# A nanobody interface with a putative quinol monooxygenase

The starting design is a 113-residue nanobody that sits against helices and strands of its target, a putative quinol monooxygenase from an unclassified Sphingomonas. Every structure and effect described here is computationally predicted rather than measured.

Target sequence: MRAKAEPRRAIRMYAKELSWRCAASLVLRTRPRVQVNKGNEAMAKVALLIEMNAKPGKEAEVEAFLAKEASLVAGEPGTLTWHAAKIEGETGVYRVFDTFVDEAARDAHLNGPAGQEFFDKAGELFSESKMSRLQVVAHK

Starting design: DVQLVESGGGLVQPGGSLRLSCAASESLSSEDIIAWYRQGPGEQRELVAVILWGDTTFYADSVKGRFTISRDNAKNMVYLLMSNLRPEDTAVYYCNRGFARPWGQGTQVTVSS

Backbone model:
């Protein structure tokens, strides 16, 4: 009958497992539209700036944490850029700047594994942190 | 900027409950991020709970299932409802907007039999 049901087998697998049903009739159904509407790449529309001061003696652990965050973010399709850096000439002062295709992508980042890891570790690693939601006004 | 004042702490027996309050000096909105932190004797300050824009909440593992953060923007208040308190929850509790300084004086919670 139909439909090979592989790509999105998430929905039928609750009754038991899987009935890989296909999308022949589902393929014709309207699907959520993906926003992408311009040339070669999705444009960054929103961003986060995160300012963090490591607790004294936690600097190595903070940098290991930031490396783990980078690996978690790599799996996020709507996170376009992500950079973590430290302030030159200061000990333990860090900034993260990341950009997203839209607000939904930014929310997904915060609600996903990267956000959870940040909130789980923040009290252990940082004496202070600040998170600012930004709208992108220019990029190249 | 916005001043936040913590209140509602006190002495409580293990297993008891308290509700902490965080009163803001200016209007709060659903776009504000508010977090509760705590600092026990001789310890560093640690994150307890966060309420983000859209009222999404996050909790430290040590308090999940026992603490609930909420807000009432009409009253410019954020609350931390603490249930099933343990001696390890003894700390000064602080609320903060946007994870930023300055910190208030906090409110002491002491859990002791």
């Amino acid at each position: 009958m139909r439909a090979k049901a592989e790509p999105r087998r998430a929905i039928r697998m609750y009754a038991k497992e899987l009935s890989w049903r296909c999308a022949a009739s589902l393929v014709l159904r309207t699907r959520p539209r993906v926003q992408v509407n311009k040339g070669n790449e999705a444009m960054a529309k929103v961003a986060l700036l995160i300012e963090m001061n490591a607790k004294p003696g936690k600097e190595a652990e903070v940098e290991a944490f930031l490396a783990k965050e980078a690996s978690l973010v790599a799996g996020e399709p709507g996170t376009l850029t992500w950079h973590a850096a430290k302030i030159e000439g200061e000990t333990g002062v860090y900034r993260v700047f990341d950009t997203f295709v839209d607000e939904a992508a930014r929310d997904a980042h915060l609600n996903g594994p990267a956000g959870q890891e940040f909130f789980d570790k923040a009290g252990e690693l940082f004496s202070e942190s600040k998170m600012s939601r930004l709208q992108v006004v220019a990029h190249k | 900027d916005v001043q936040l004042v913590e209140s509602g702490g006190g002495l409580v027996q293990p297993g008891g409950s308290l509700r902490l309050s965080c009163a803001a000096s200016e209007s709060l909105s659903s776009e504000d991020i508010i977090a509760w932190y705590r600092q026990g004797p001789g310890e560093q300050r640690e994150l307890v709970a966060v309420i983000l824009w859209g009222d999404t909440t996050f909790y430290a593992d040590s308090v999940k299932g026992r603490f609930t953060i909420s807000r009432d923007n009409a009253k410019n208040m954020v609350y931390l409802l603490m249930s099933n308190l343990r001696p390890e929850d003894t700390a000064v509790y602080y609320c903060n907007r946007g994870f930023a300084r300055p910190w208030g004086q906090g409110t002491q919670v002491t859990v002791s039999s």

Numbering is sequential along each chain and follows no antibody scheme. The binder gathers framework Leu47, CDR2 residues Val50, Leu52 and Phe58, and CDR3 Phe99 around target Phe119. Binder Trp53 rests against target Leu110 and Arg133, while binder Glu31 and Arg101 form salt bridges with target Arg133 and Glu128, respectively.

Each round makes one replacement in the template, the best binder so far. Only improvements are carried forward.

## The CDR3 loop

Round 1. How does Phe99 to Tyr alter recognition of the target?

Result: Predicted recognition worsens. Phe99 lies against target Phe119 and Met131, whereas the variant cannot be placed reliably. The added hydroxyl may be poorly suited to these nonpolar neighbours.

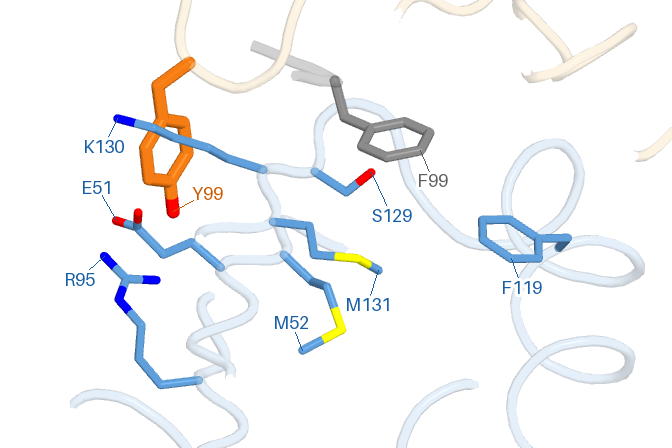
Phe99 (gray) to Tyr (orange), overlaid on the template's pose, with target residues including Phe119 and Met131 in blue. The close-ups each come from a single predicted structure, whose polar contacts are dashed; the description keeps to bonds found in a majority of the models.

Round 2. Does the Phe99 to Ser variant bind less well than the template?

Result: Yes, it is predicted to bind less well. No dependable pose emerges. Small, polar serine probably cannot replace the ring's packing against target Phe119 and Met131.

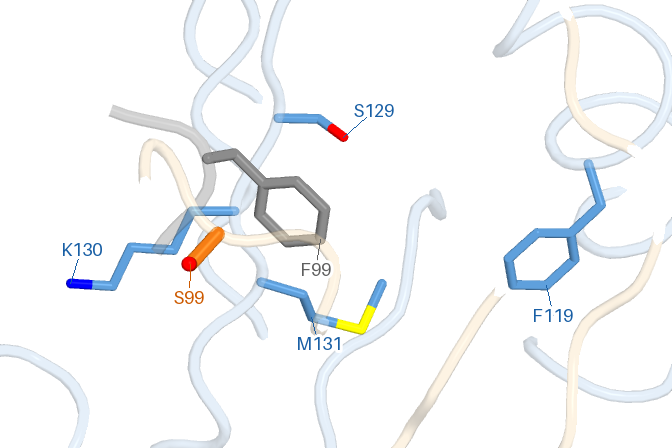
Phe99 to Ser, with target Phe119 and Met131.

Round 3. What is the expected affinity change for Phe99 to Ile?

Result: None to speak of, so the template stays. The binder shifts, and position 99 trades target Phe119 and Met131 for Ser127, Glu128 and Ser129. Binder Phe58 moves from target Gln116 to Asn111. The gains and losses appear to cancel.

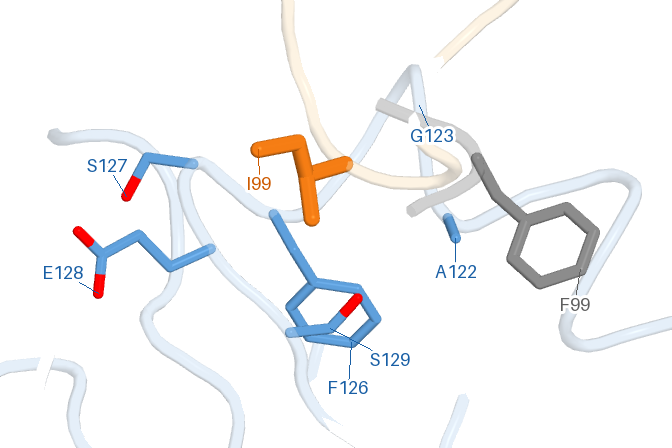
Phe99 to Ile in the new pose, with target Ser127, Glu128 and Ser129.

Round 4. Does Gly98 to Tyr disrupt association with the target?

Result: No, modelled association is promoted, and Tyr98 enters the template. Glycine only grazes target Ser129 and Met131, while tyrosine presses against Phe119 and Ser129, plausibly filling vacant space. As the pose shifts, binder Phe58 gains target Gly115, and binder Phe99 leaves Phe119 to lie along target Phe126 through Ser129.

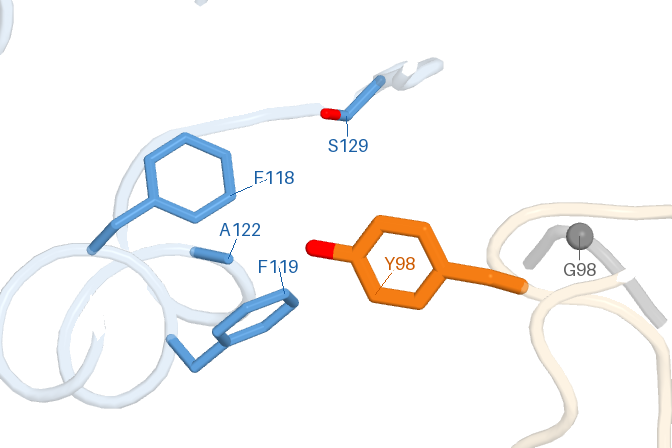
Gly98 to Tyr in the new pose, with target Phe118, Phe119 and Ser129.

Round 5. With Tyr98 present, does Phe99 to Ile strengthen the binder's hold?

Result: No, predicted binding gets weaker. Phe99 covers target Phe126 through Ser129, but the variant's placement is uncertain. This replacement is neutral beside Gly98, so Tyr98 may prevent the adjustment that accommodates isoleucine.

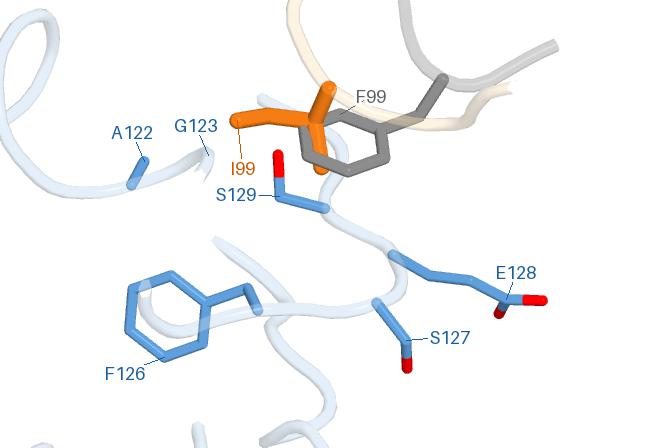
Phe99 to Ile, with target Ala122 and Phe126 through Ser129.

## Contacts across CDR1, CDR2 and CDR3

Round 6. What does Val50 to Phe do to affinity for the target?

Result: It sharply lowers predicted affinity. Val50 already touches target Phe119, and the variant has no trustworthy pose. A bulky ring probably crowds a site that valine fits.

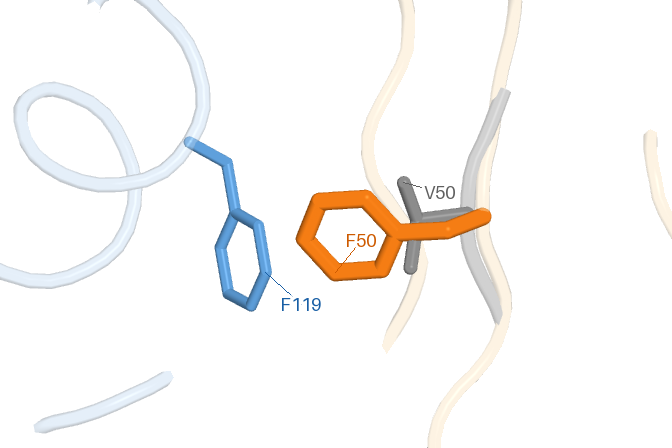
Val50 to Phe, overlaid on the template's pose, with target Phe119.

Round 7. How does Ile33 to Val, in CDR1, alter recognition?

Result: Modelled recognition worsens. Isoleucine nestles against target Met131, which valine, one carbon smaller, scarcely reaches. Binder Tyr98 picks up Met131, but binder Leu52 loses target Leu110. Looser hydrophobic packing is the likely cost.

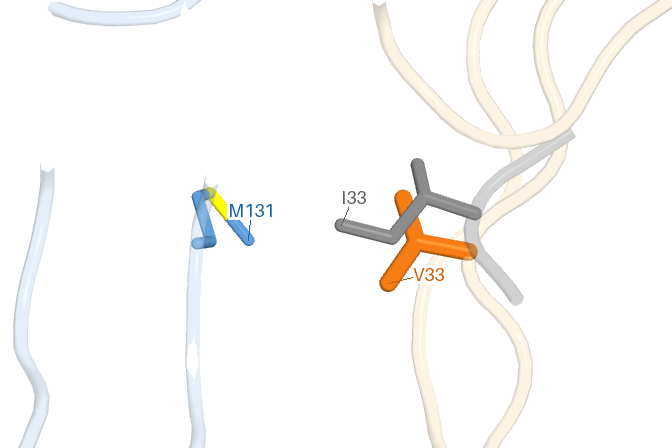
Ile33 to Val, with target Met131.

Round 8. Does the Phe99 to His variant bind less well than the template?

Result: Yes, far less well in the prediction. Phe99 spans target Phe126 through Ser129, while the histidine variant finds no convincing position. A smaller, more polar ring seems a poor substitute, despite being aromatic.

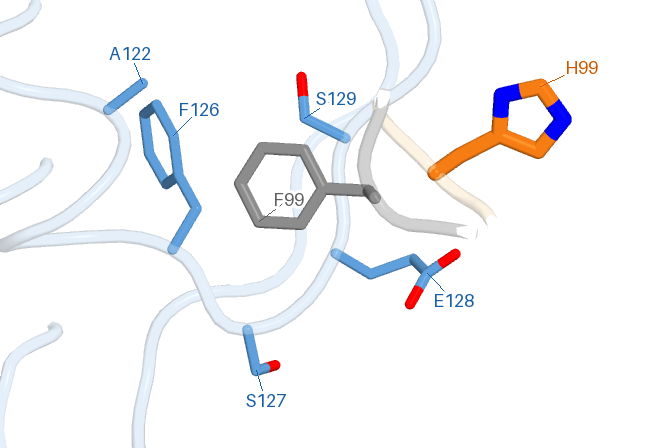
Phe99 to His, overlaid on the template's pose, with target Phe126 through Ser129.

Round 9. What is the expected affinity change for Ser30 to Trp, in CDR1?

Result: A large decrease. Serine just brushes target Arg133, and the variant's pose is unresolved. Tryptophan may be too large here, though the contacts do not establish a cause.

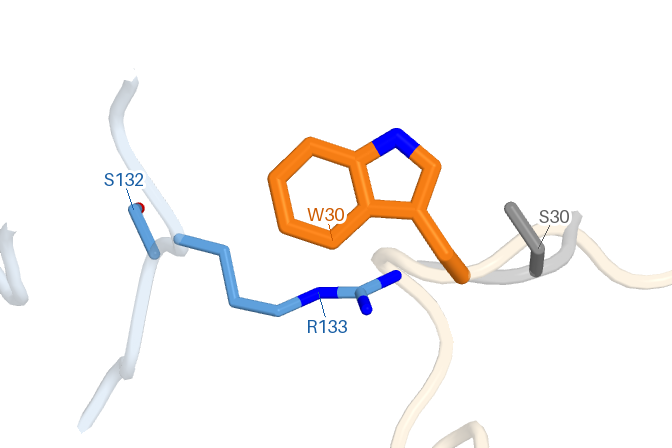
Ser30 to Trp, overlaid on the template's pose, with target Ser132 and Arg133.

Round 10. Does Phe99 to Pro disrupt association?

Result: Yes, predicted association is disrupted. In a shifted pose, proline keeps target Glu128 and Ser129 but gives up Phe126 and Ser127. Binder Tyr98 trades target Ser129 for Ala122, binder Phe58 loses target Gly115, and binder Leu47 gains target Phe119. Reduced coverage and a constrained backbone may outweigh the gains.

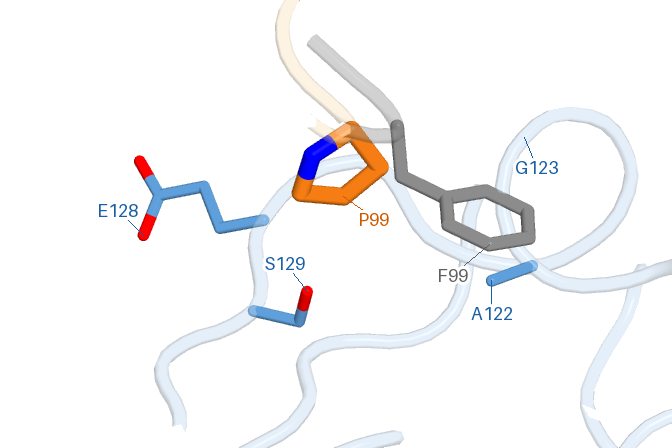
Phe99 to Pro in the new pose, with target Ala122, Glu128 and Ser129.

## The target's helices and adjoining strand

Round 11. Does Phe58 to Tyr strengthen the binder's hold?

Result: Yes, it strengthens predicted binding, and Tyr58 joins the template. The ring keeps target Gln116 and Phe119, exchanges Gly115 for Asp120, and now hydrogen-bonds to that aspartate. Pairing a hydroxyl with a carboxylate plausibly explains the gain. Binder Leu47 and Thr56 also gain packing against target Phe119 and Leu110, respectively, and binder Lys64 hydrogen-bonds to target Gln116.

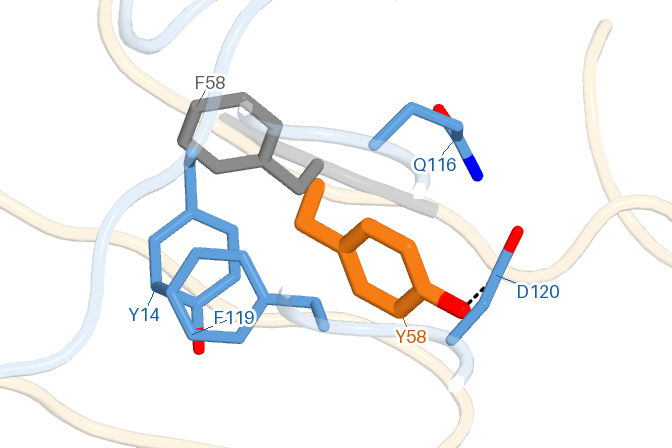
Phe58 to Tyr in the new pose, with target Gln116, Phe119 and Asp120.

Round 12. With Tyr58 present, what does Phe99 to Ile do to affinity?

Result: It greatly lowers computed affinity. Both side chains touch target Ala122 and Phe126 through Ser129, so the local contacts do not explain the drop. Changes elsewhere may contribute: binder Thr56 and Tyr58 lose packing against target Leu110 and Asp120, respectively, although binder Tyr98 gains target Phe118.

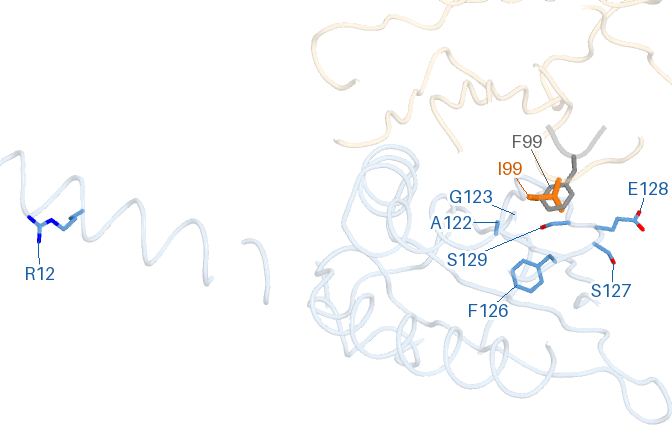
Phe99 to Ile, with target Ala122, Gly123 and Phe126 through Ser129.

Round 13. How does Thr56 to Ile, in CDR2, alter recognition?

Result: Predicted recognition improves greatly, and the template takes Ile56. Threonine meets only target Leu110, whereas isoleucine also reaches Asp107 and Asn111. The larger, nonpolar side chain probably covers this helical surface better. New hydrogen bonds link binder Trp53 to target Asp107 and the backbone of binder Thr57 to target Gln116, which loses its bond with binder Lys64.

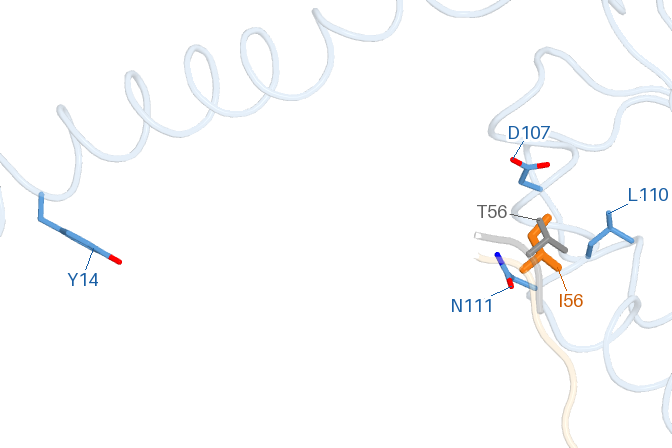
Thr56 to Ile, with target Asp107, Leu110 and Asn111.

## The hydrophobic patch and its rim

Round 14. Does the Leu52 to Glu variant bind less well than the template?

Result: Yes, it is expected to bind far less well. Leucine leans on target Phe119, and the variant cannot be positioned with confidence. Burying a negative charge beside that nonpolar ring is probably costly.

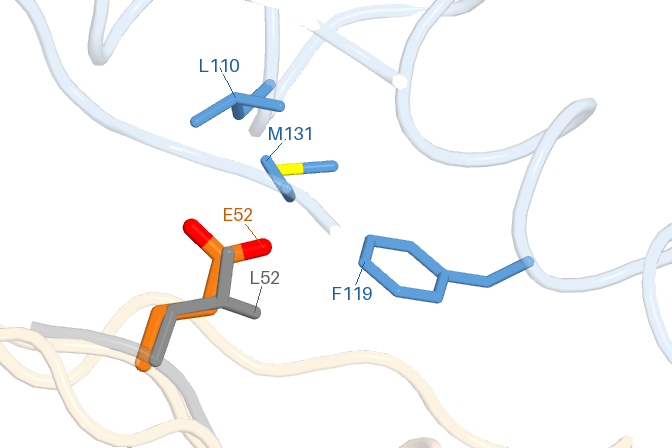
Leu52 to Glu, overlaid on the template's pose, with target Leu110, Phe119 and Met131.

Round 15. What is the expected affinity change for Trp53 to Asp?

Result: A decrease. Tryptophan spreads over target Leu48, Leu110, Met131 and Arg133 and hydrogen-bonds to Asp107. Aspartate offers only a backbone hydrogen bond with Arg133, and binder Glu31 loses its salt bridge to that arginine. A new backbone hydrogen bond between binder Thr57 and target Asn111 apparently cannot compensate.

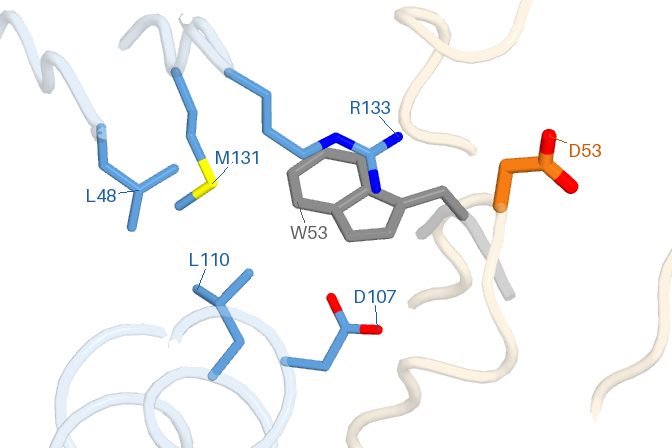
Trp53 to Asp, with target Leu48, Asp107, Leu110, Met131 and Arg133.

Round 16. With Ile56 present, does Phe99 to Ile disrupt association?

Result: Yes, modelled association is disrupted. Isoleucine keeps target Ala122 and Glu128 and adds Gly123, but loses Phe126, Ser127 and Ser129. Binder Trp53 also loses its hydrogen bond to target Asp107. These losses seem to outweigh the gains, which include a hydrogen bond from binder Tyr98 to the backbone of target Phe119.

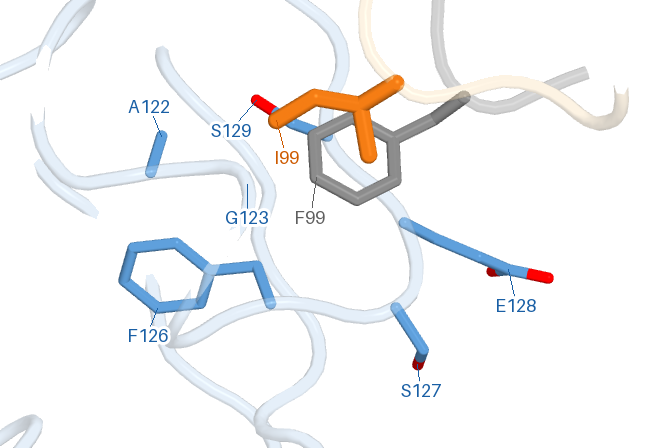
Phe99 to Ile, with target Ala122, Gly123 and Phe126 through Ser129.

## The whole interface

The best design combines Gly98 to Tyr, Phe58 to Tyr and Thr56 to Ile. It is predicted to bind far better than the starting design, and its interface is modelled with confidence.

Final design: DVQLVESGGGLVQPGGSLRLSCAASESLSSEDIIAWYRQGPGEQRELVAVILWGDITYYADSVKGRFTISRDNAKNMVYLLMSNLRPEDTAVYYCNRYFARPWGQGTQVTVSS

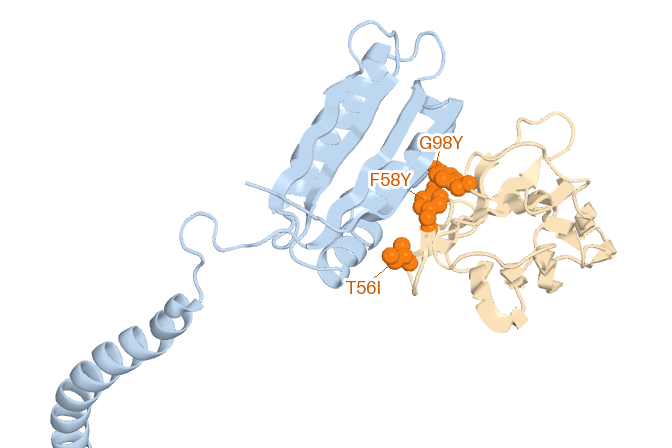
The final complex, with the target pale blue, the binder pale orange and the side chains that differ from the start as orange spheres.

The predictions favor a binder that surrounds target Phe119 with fitted nonpolar and aromatic side chains: compact Val50, uncharged Leu52, and the rings of Tyr58 and Tyr98. Beside them, they favor binder Ile33 on target Met131, hydrophobic Ile56 on target Leu110, and broad Trp53 spanning both. Hydrogen bonds from binder Tyr58 and Trp53 to target Asp120 and Asp107, respectively, border this patch, along with the salt bridge from binder Glu31 to target Arg133.

At binder position 99, the predictions prefer phenylalanine along target Phe126 through Ser129. Only isoleucine matches it among the replacements tried, and only before Tyr98 arrives. Elsewhere in the binder, they argue against bulky rings at 30 and 50, a shorter side chain at 33, and acidic residues at 52 and 53.